Q: The target is a KTSC domain-containing protein from Sporomusaceae: MDKTQNNLKRFSNISYNPTTYVLVITFEDGSSHRHPGISQTTHDALISAPSPEQYYQEQLEKIYPFQKVVK

The starting design is an 84-residue minibinder: SSKAELEREVLRLVRELMEVLREAREEGAAAPAAIADNEEFAEAVAKLVEAGGASEDILREFIEDLRFKIEFFRRKLEEVRRRQ

Folding the sequences together gives this model.
């Protein structure tokens, strides 16, 4: 029986710059994904989702390229 | 590089990205939502730059990000074309 969370990584921070269109997702392990060129509509959908972590995993991470930010 | 040189390079890359996005849409090389977001991004960047509203630091960030996007969509196009 599948778990409801499906091994979701939790966000510690979501940062969006509406001038540069850059979305940065920071996870609880300290790693970050930097997504350039994310529309404000897509950012708003992420923030408003019932589970932003699930929305990201299903709708953003695989479709929109990102750069891993090294700590 | 002067601010004007950076502005010209950004606008050149915007045009290049828009052409690659057009090809990607025509050939089904990427998700329509990703193409639409990047069209919005490219248009917003051009508008800001044409208005003179971007600092040199922001212009350099745009150049890096536009090149990243162009390479991503070119790779997607190459993948689709190899399967034909």
């Amino acid at each position: 029986m599948d778990k409801t969370q499906n091994n979701l990584k939790r966000f510690s921070n979501i940062s969006y710059n509406p001038t540069t269109y850059v979305l940065v997702i920071t996870f609880e392990d300290g790693s970050s994904h930097r997504h350039p060129g994310i529309s404000q509509t897509t950012h708003d959908a992420l923030i408003s989702a019932p589970s932003p972590e699930q929305y990201y995993q299903e709708q953003l991470e695989k479709i929109y390229p990102f750069q891993k930010v090294v700590k | 590089s002067s601010k004007a040189e950076l502005e010209r390079e950004v606008l050149r890359l915007v045009r290049e990205l828009m052409e690659v996005l057009r090809e990607a849409r025509e050939e089904g090389a990427a998700a329509p939502a990703a193409i639409a977001d990047n069209e919005e991004f490219a248009e917003a960047v051009a508008k800001l730059v044409e208005a003179g509203g971007a600092s040199e630091d922001i212009l350099r960030e745009f150049i890096e990000d536009l090149r990243f996007k162009i390479e991503f969509f070119r790779r997607k196009l190459e993948e689709v074309r190899r399967r034909q």

A: All structures and outcomes discussed here are predicted by computation, not measured in experiments.

Q: With the starting design as the reference, what does N38H/F41Y/L48K do? In the binder's second helix, Phe41 packs against the target's Tyr21 and Gly37, while Asn38 and Leu48 only graze its Gly37 and Thr19, respectively.

A: Predicted affinity decreases. His38 reaches the target's Tyr64, Lys48 lies against Thr19 and Tyr21, and Tyr41 keeps the old ring's partners. The binder's Asp37 stops packing on Ser39, but no single mutation can be blamed.

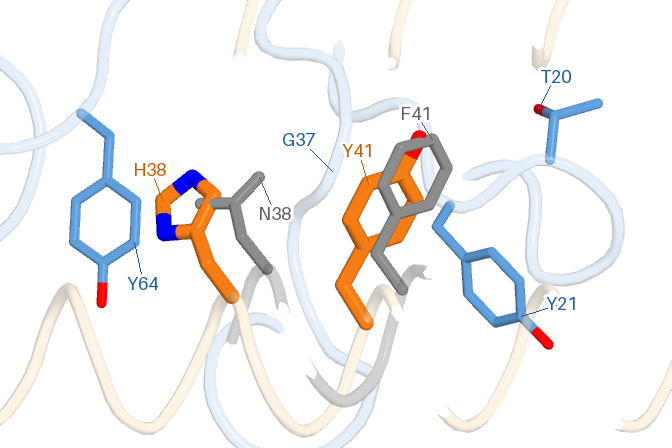
F41Y and N38H near target Tyr21, Gly37 and Tyr64, with old side chains gray, new ones orange and target residues blue. Each close-up shows one of several predicted models, with close polar atoms joined by dashes; the text follows the consensus of the predictions, so the two can differ.

Q: And A44Q/E61K/F72L? Ala44 rests on the target's Tyr21. In the binder's third helix, Glu61 touches target Thr20 and forms a salt bridge with Arg34, while Phe72 covers Pro65.

A: This is predicted to weaken binding greatly, and the binder has no reliable placement. Lys61 might repel the positively charged Arg34, though the other mutations could matter too.

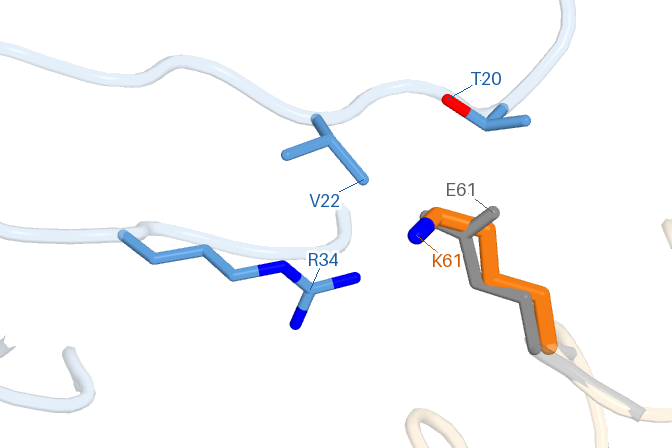
E61K with target Thr20, Val22 and Arg34.

Q: What about A33V/D37H/F41N? Ala33 skims the target's Tyr64, Asp37 hydrogen-bonds to its Ser39, Thr42 and Tyr64, and Phe41 lies on its Tyr21 and Gly37.

A: The variant is expected to reduce affinity. Val33 stays peripheral, His37 bonds to the target backbone at Gly37 and Ser39 instead of those hydroxyls, and Asn41 loses Tyr21. Giving up either the carboxylate or the hydrophobic ring could be responsible.

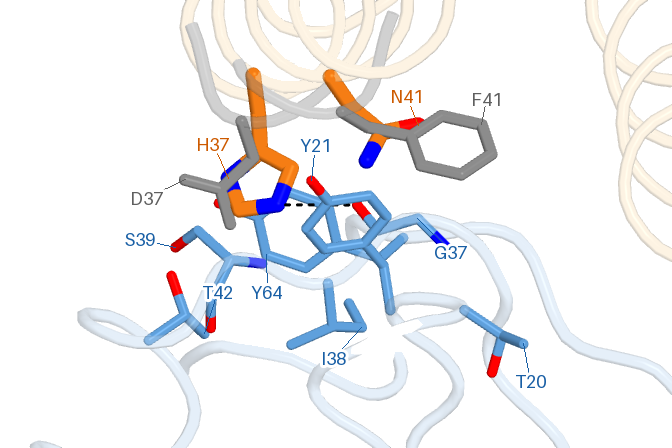
D37H and F41N with target Tyr21, Gly37, Ser39, Thr42 and Tyr64.

Q: In the third helix, Asp65 pairs with the target's Arg34 and touches Pro36. How does D65Y fare?

A: It is predicted to be very harmful. Tyr65 packs against Val22, Arg34 and Pro36, but both its predecessor's salt bridge and that of the binder's Glu61 disappear. Added packing apparently cannot replace charge pairing here.

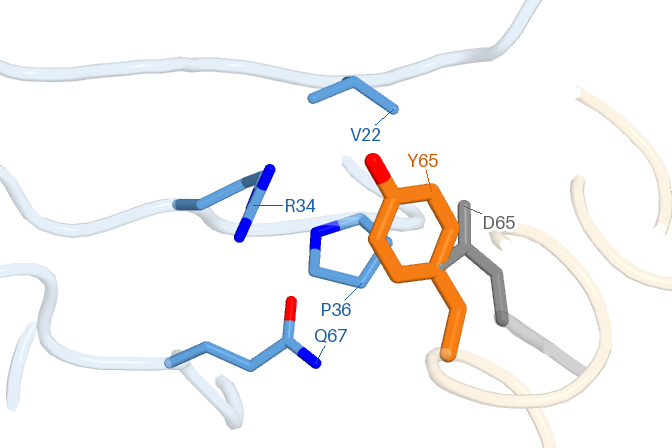
D65Y with target Val22, Arg34 and Pro36.

Q: Next is D37E/F41L/K69L. Asp37 bonds to the target's Ser39, Thr42 and Tyr64, Phe41 contacts its Tyr21 and Gly37, and Lys69 lies against Pro36, hydrogen-bonding to its backbone.

A: Predicted affinity increases, and this variant becomes the reference. Glu37 gives up the bond to Tyr64 but keeps those to Ser39 and Thr42, adding one to the Ser39 backbone. Leu41 retains the same partners, and Leu69 packs on Pro36 without a hydrogen bond. A nonpolar side chain may suit that proline ring, although the credit cannot be divided.

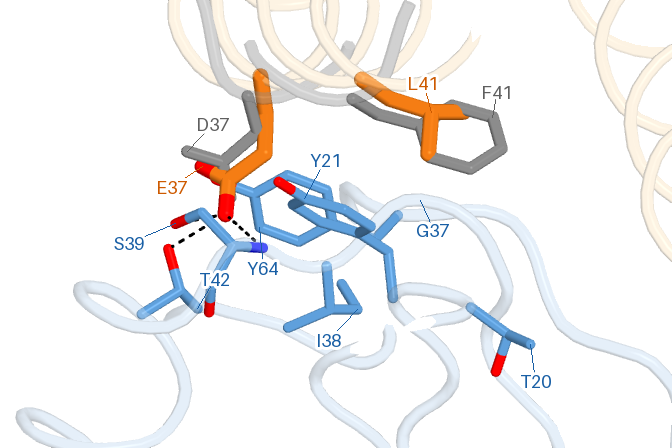
D37E and F41L with target Tyr21, Gly37, Ser39, Thr42 and Tyr64.

Q: The binder's Leu48 now has no consistent contact with the target. What does L48K do alone?

A: It is predicted to be harmless, with essentially no gain, so the reference keeps leucine. Lys48 only brushes the target's Thr19 and Tyr21, suggesting a tolerant position at the rim.

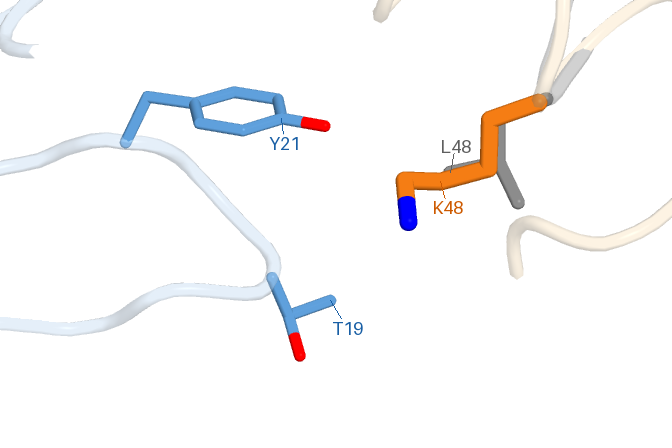
L48K with target Thr19 and Tyr21.

Q: And E37H? Glu37 hydrogen-bonds to the target's Thr42 and to both the side chain and backbone of Ser39, while resting on Tyr64.

A: This mutation is predicted to diminish binding. His37 still bonds to both hydroxyls and adds packing on Ile38, but loses the backbone bond. A carboxylate is probably a better acceptor for this cluster of hydrogen-bond donors.

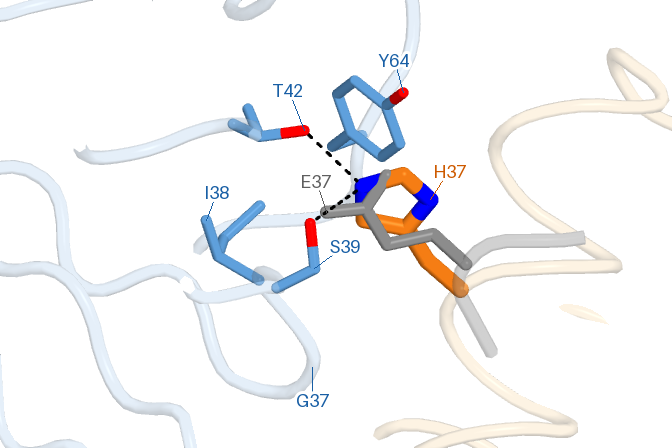
E37H with target Ile38, Ser39, Thr42 and Tyr64.

Q: What happens with E37Y/E40L/L69I? Glu37 bonds to the target's Ser39 and Thr42, Glu40 grazes Ser39, and Leu69 sits on Pro36.

A: Predicted affinity decreases sharply. Tyr37 keeps a bond to Thr42 and packs on Tyr64 but loses Ser39. Leu40 makes no lasting contact, and Ile69 still meets Pro36. The disrupted bonding at Ser39 is a likely contributor, though it is not isolated.

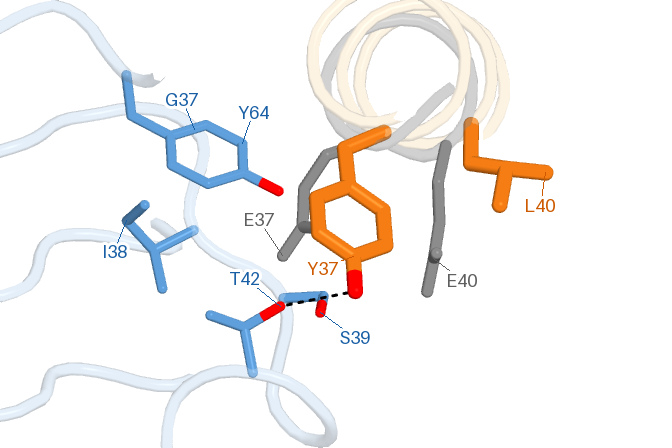
E37Y and E40L with target Ser39, Thr42 and Tyr64.

Q: How about D65Q, which puts a neutral polar side chain where Asp65 meets the target's Arg34 and Pro36?

A: It is expected to reduce affinity substantially. Gln65 bonds to the Thr20 backbone and packs on Val22 and Pro36, but the salt bridge is gone, and the binder's Phe62 leaves Thr20. Polarity without negative charge seems insufficient.

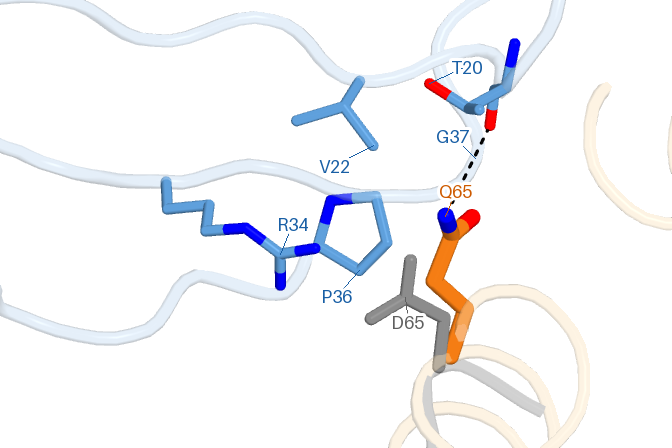
D65Q with target Thr20, Val22, Arg34 and Pro36.

Q: What does A31K/A34S/E40D do? Ala31, in a binder loop, skims the target's Ile63. In the second helix, Ala34 packs on target Tyr64 and Glu40 brushes Ser39.

A: The combination is predicted to be harmful. Lys31 packs on Ile63, Ser34 bonds to that residue's backbone while still touching Tyr64, and Asp40 has no stable partner. The contacts do not explain the decline, though serine and aspartate generally favor helices less than the residues they replace.

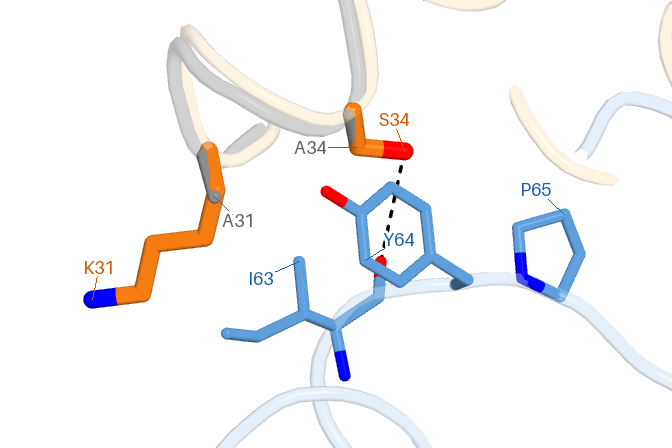
A34S and A31K with target Ile63, Tyr64 and Pro65.

Q: The binder's Phe68 spans the target's Pro36, Pro65, Phe66 and Gln67. What is the effect of F68M?

A: F68M is predicted to weaken binding. Met68 reaches the same residues, but the binder's Leu41 loses packing on Gly37, and Glu61 on Thr20. A flat, rigid ring may fit against the prolines and steady the helix better than a flexible chain.

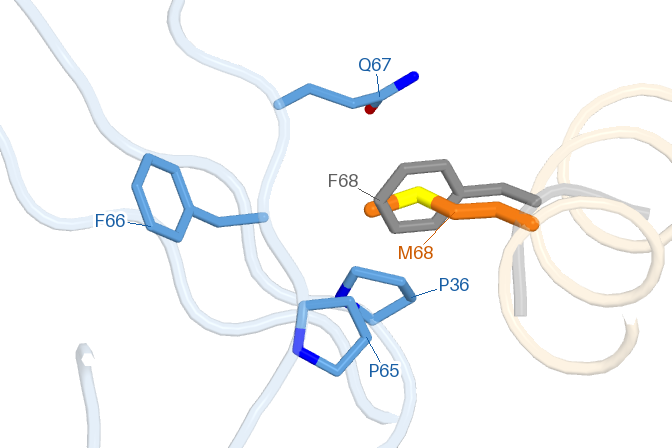
F68M with target Pro36, Pro65, Phe66 and Gln67.

Q: And L41Y, where leucine contacts the target's Tyr21 and Gly37?

A: This is predicted to boost binding, and the reference now carries Glu37, Tyr41 and Leu69. Tyr41 has the same partners, while the binder's Ala34 gains packing on Ile63, Ile58 on Thr20, and Leu69 on Pro65. The larger ring may seat the binder more snugly. Tyr41 also appears in the first variant, whose decline may therefore reflect its other mutations or different background.

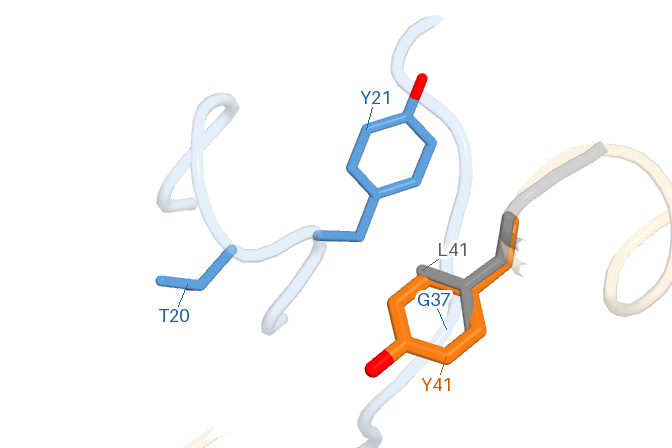
L41Y with target Thr20, Tyr21 and Gly37.

Q: What about F68K/L69T/F72A? Phe68 covers the target's Pro36 and Pro65 through Gln67, Leu69 touches both prolines, and Phe72 lies on Pro65.

A: A large loss of affinity is expected. Lys68 retains only Gln67, Thr69 hardly reaches Pro36, and Ala72 offers Pro65 just a methyl group. The binder's Glu37 and Glu40 gain hydrogen bonds to Tyr64 and Tyr21, respectively, but these apparently cannot make up for the lost hydrophobic cover.

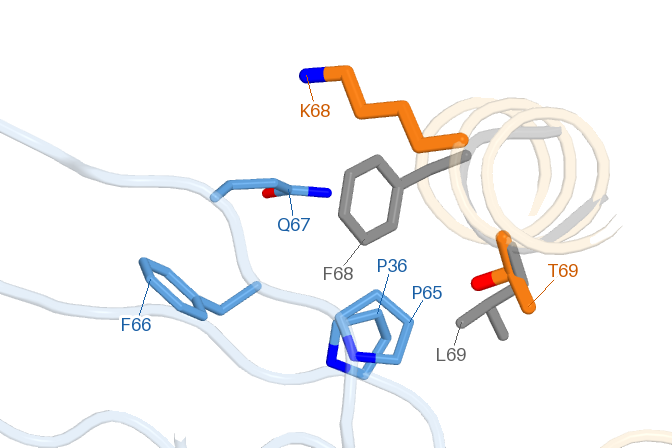
F68K and L69T with target Pro36, Pro65, Phe66 and Gln67.

Q: How does D65Y fare in this reference, where Asp65 still engages the target's Arg34 and Pro36?

A: Again, it is predicted to diminish binding severely. Tyr65 packs on Val22, Arg34 and Pro36, and the binder's Glu64 forms a salt bridge with Arg34 as Glu61 loses its own. An acid in another position does not seem to stand in for Asp65.

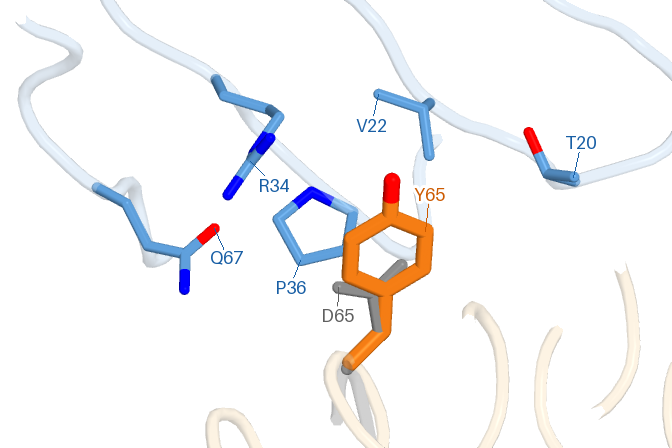
D65Y with target Thr20, Val22, Arg34 and Pro36.

Q: Leu69 touches the target's Pro36 and Pro65. What does L69A do?

A: Predicted affinity decreases steeply. Ala69 holds neither proline, and no other contact changes are seen. This position probably needs enough length to reach the target, which the original lysine also has.

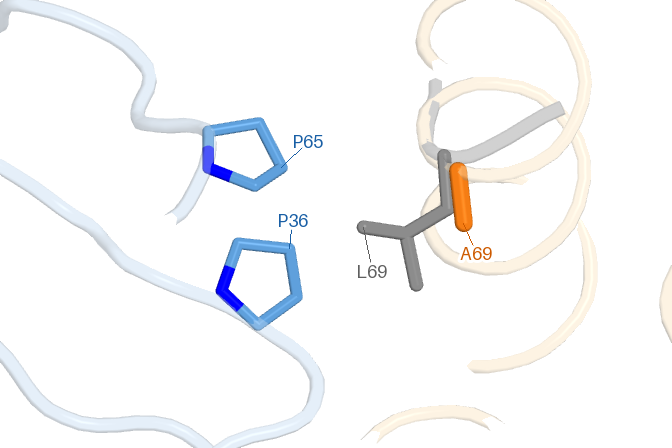
L69A with target Pro36 and Pro65.

Q: And L48T/D65F/F68I? Leu48 grazes the target's Thr19, Asp65 pairs with Arg34, and Phe68 spans the patch around Pro36 and Pro65.

A: This variant is predicted to be highly harmful, and no dependable binding arrangement emerges. It removes both the charge at 65 and the ring at 68, so it fits the single mutations at those positions, though each one's share is unknown.

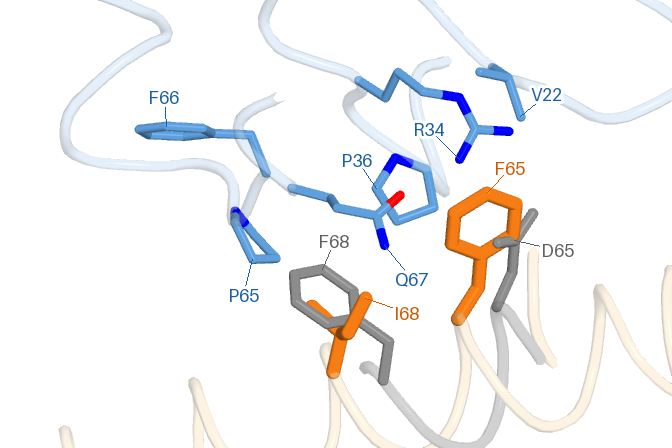
D65F and F68I with target Arg34, Pro36, Pro65 and Phe66.

Q: What happens with P32E/E37D/F62L? Pro32 has no regular target contact, Glu37 bonds to the target's Ser39 and Thr42, and Phe62 rests on its Thr20.

A: Predicted affinity stays about level, and the reference is unchanged. Asp37 keeps the glutamate's hydrogen bonds and adds one to Tyr64. Glu32 stays clear of the target, and the binder's positions 58, 61 and 62 stop packing on Thr20. Either acid seems workable at 37, although gains and losses may be cancelling.

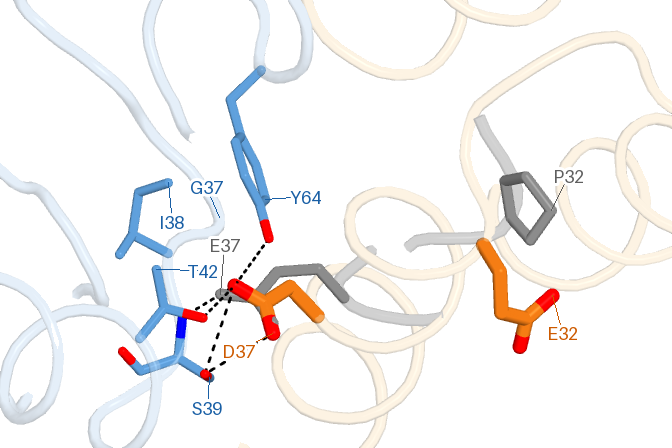
E37D and P32E with target Ser39, Thr42 and Tyr64.

Q: What about A33I/E37F/F72W? Ala33 skims the target's Tyr64, Glu37 bonds to its Ser39 and Thr42, and Phe72 packs on its Pro65.

A: It is expected to reduce affinity greatly. Ile33 remains marginal, Trp72 still covers Pro65, and Phe37 only packs on Tyr64. Phenylalanine cannot replace the lost hydrogen bonds, which is the likeliest cause among these mutations.

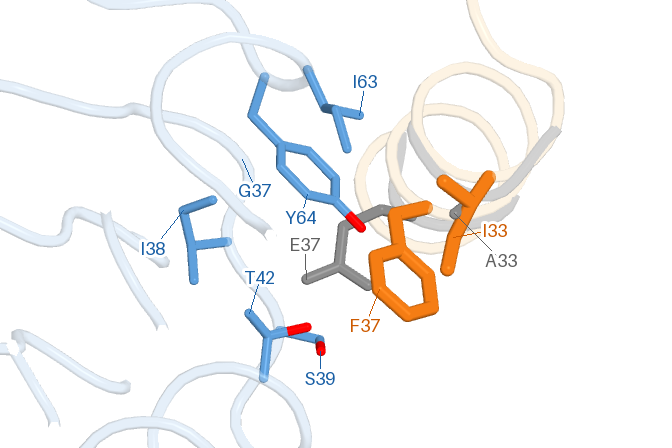
E37F and A33I with target Ser39, Thr42, Ile63 and Tyr64.

Q: Which design comes out best overall?

A: The one carrying D37E/F41Y/K69L, which has a confidently modelled interface and is predicted to bind far more strongly than the start: SSKAELEREVLRLVRELMEVLREAREEGAAAPAAIAENEEYAEAVAKLVEAGGASEDILREFIEDLRFLIEFFRRKLEEVRRRQ

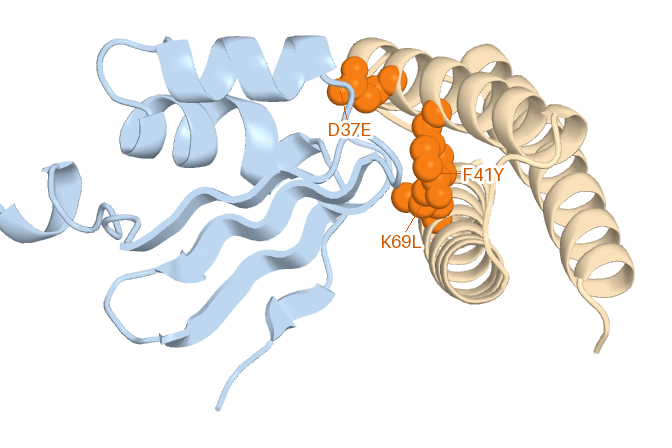
The whole final complex, with the target pale blue, the binder pale orange and side chains that differ from the start as orange spheres.

Q: What does this target want from a binder?

A: On the binder's second helix, the predictions favor an acid at 37 to hydrogen-bond with the target's Ser39 and Thr42, and tyrosine over leucine at 41, against its Tyr21 and Gly37. On the third helix, they favor Asp65 facing the target's Arg34, alongside Glu61, and a hydrophobic cluster of Phe68, Leu69 and Phe72 over its Pro36 and Pro65. Support for Glu61 and Phe72 is less direct, since neither is changed alone, and position 48 appears tolerant of lysine.

The predictions argue against neutral residues at 65, rings at 37, losing the ring at 68 and shortening 69 to alanine. Extra contacts elsewhere do not appear to repay the loss of that charge pairing, hydrogen bonding or proline packing.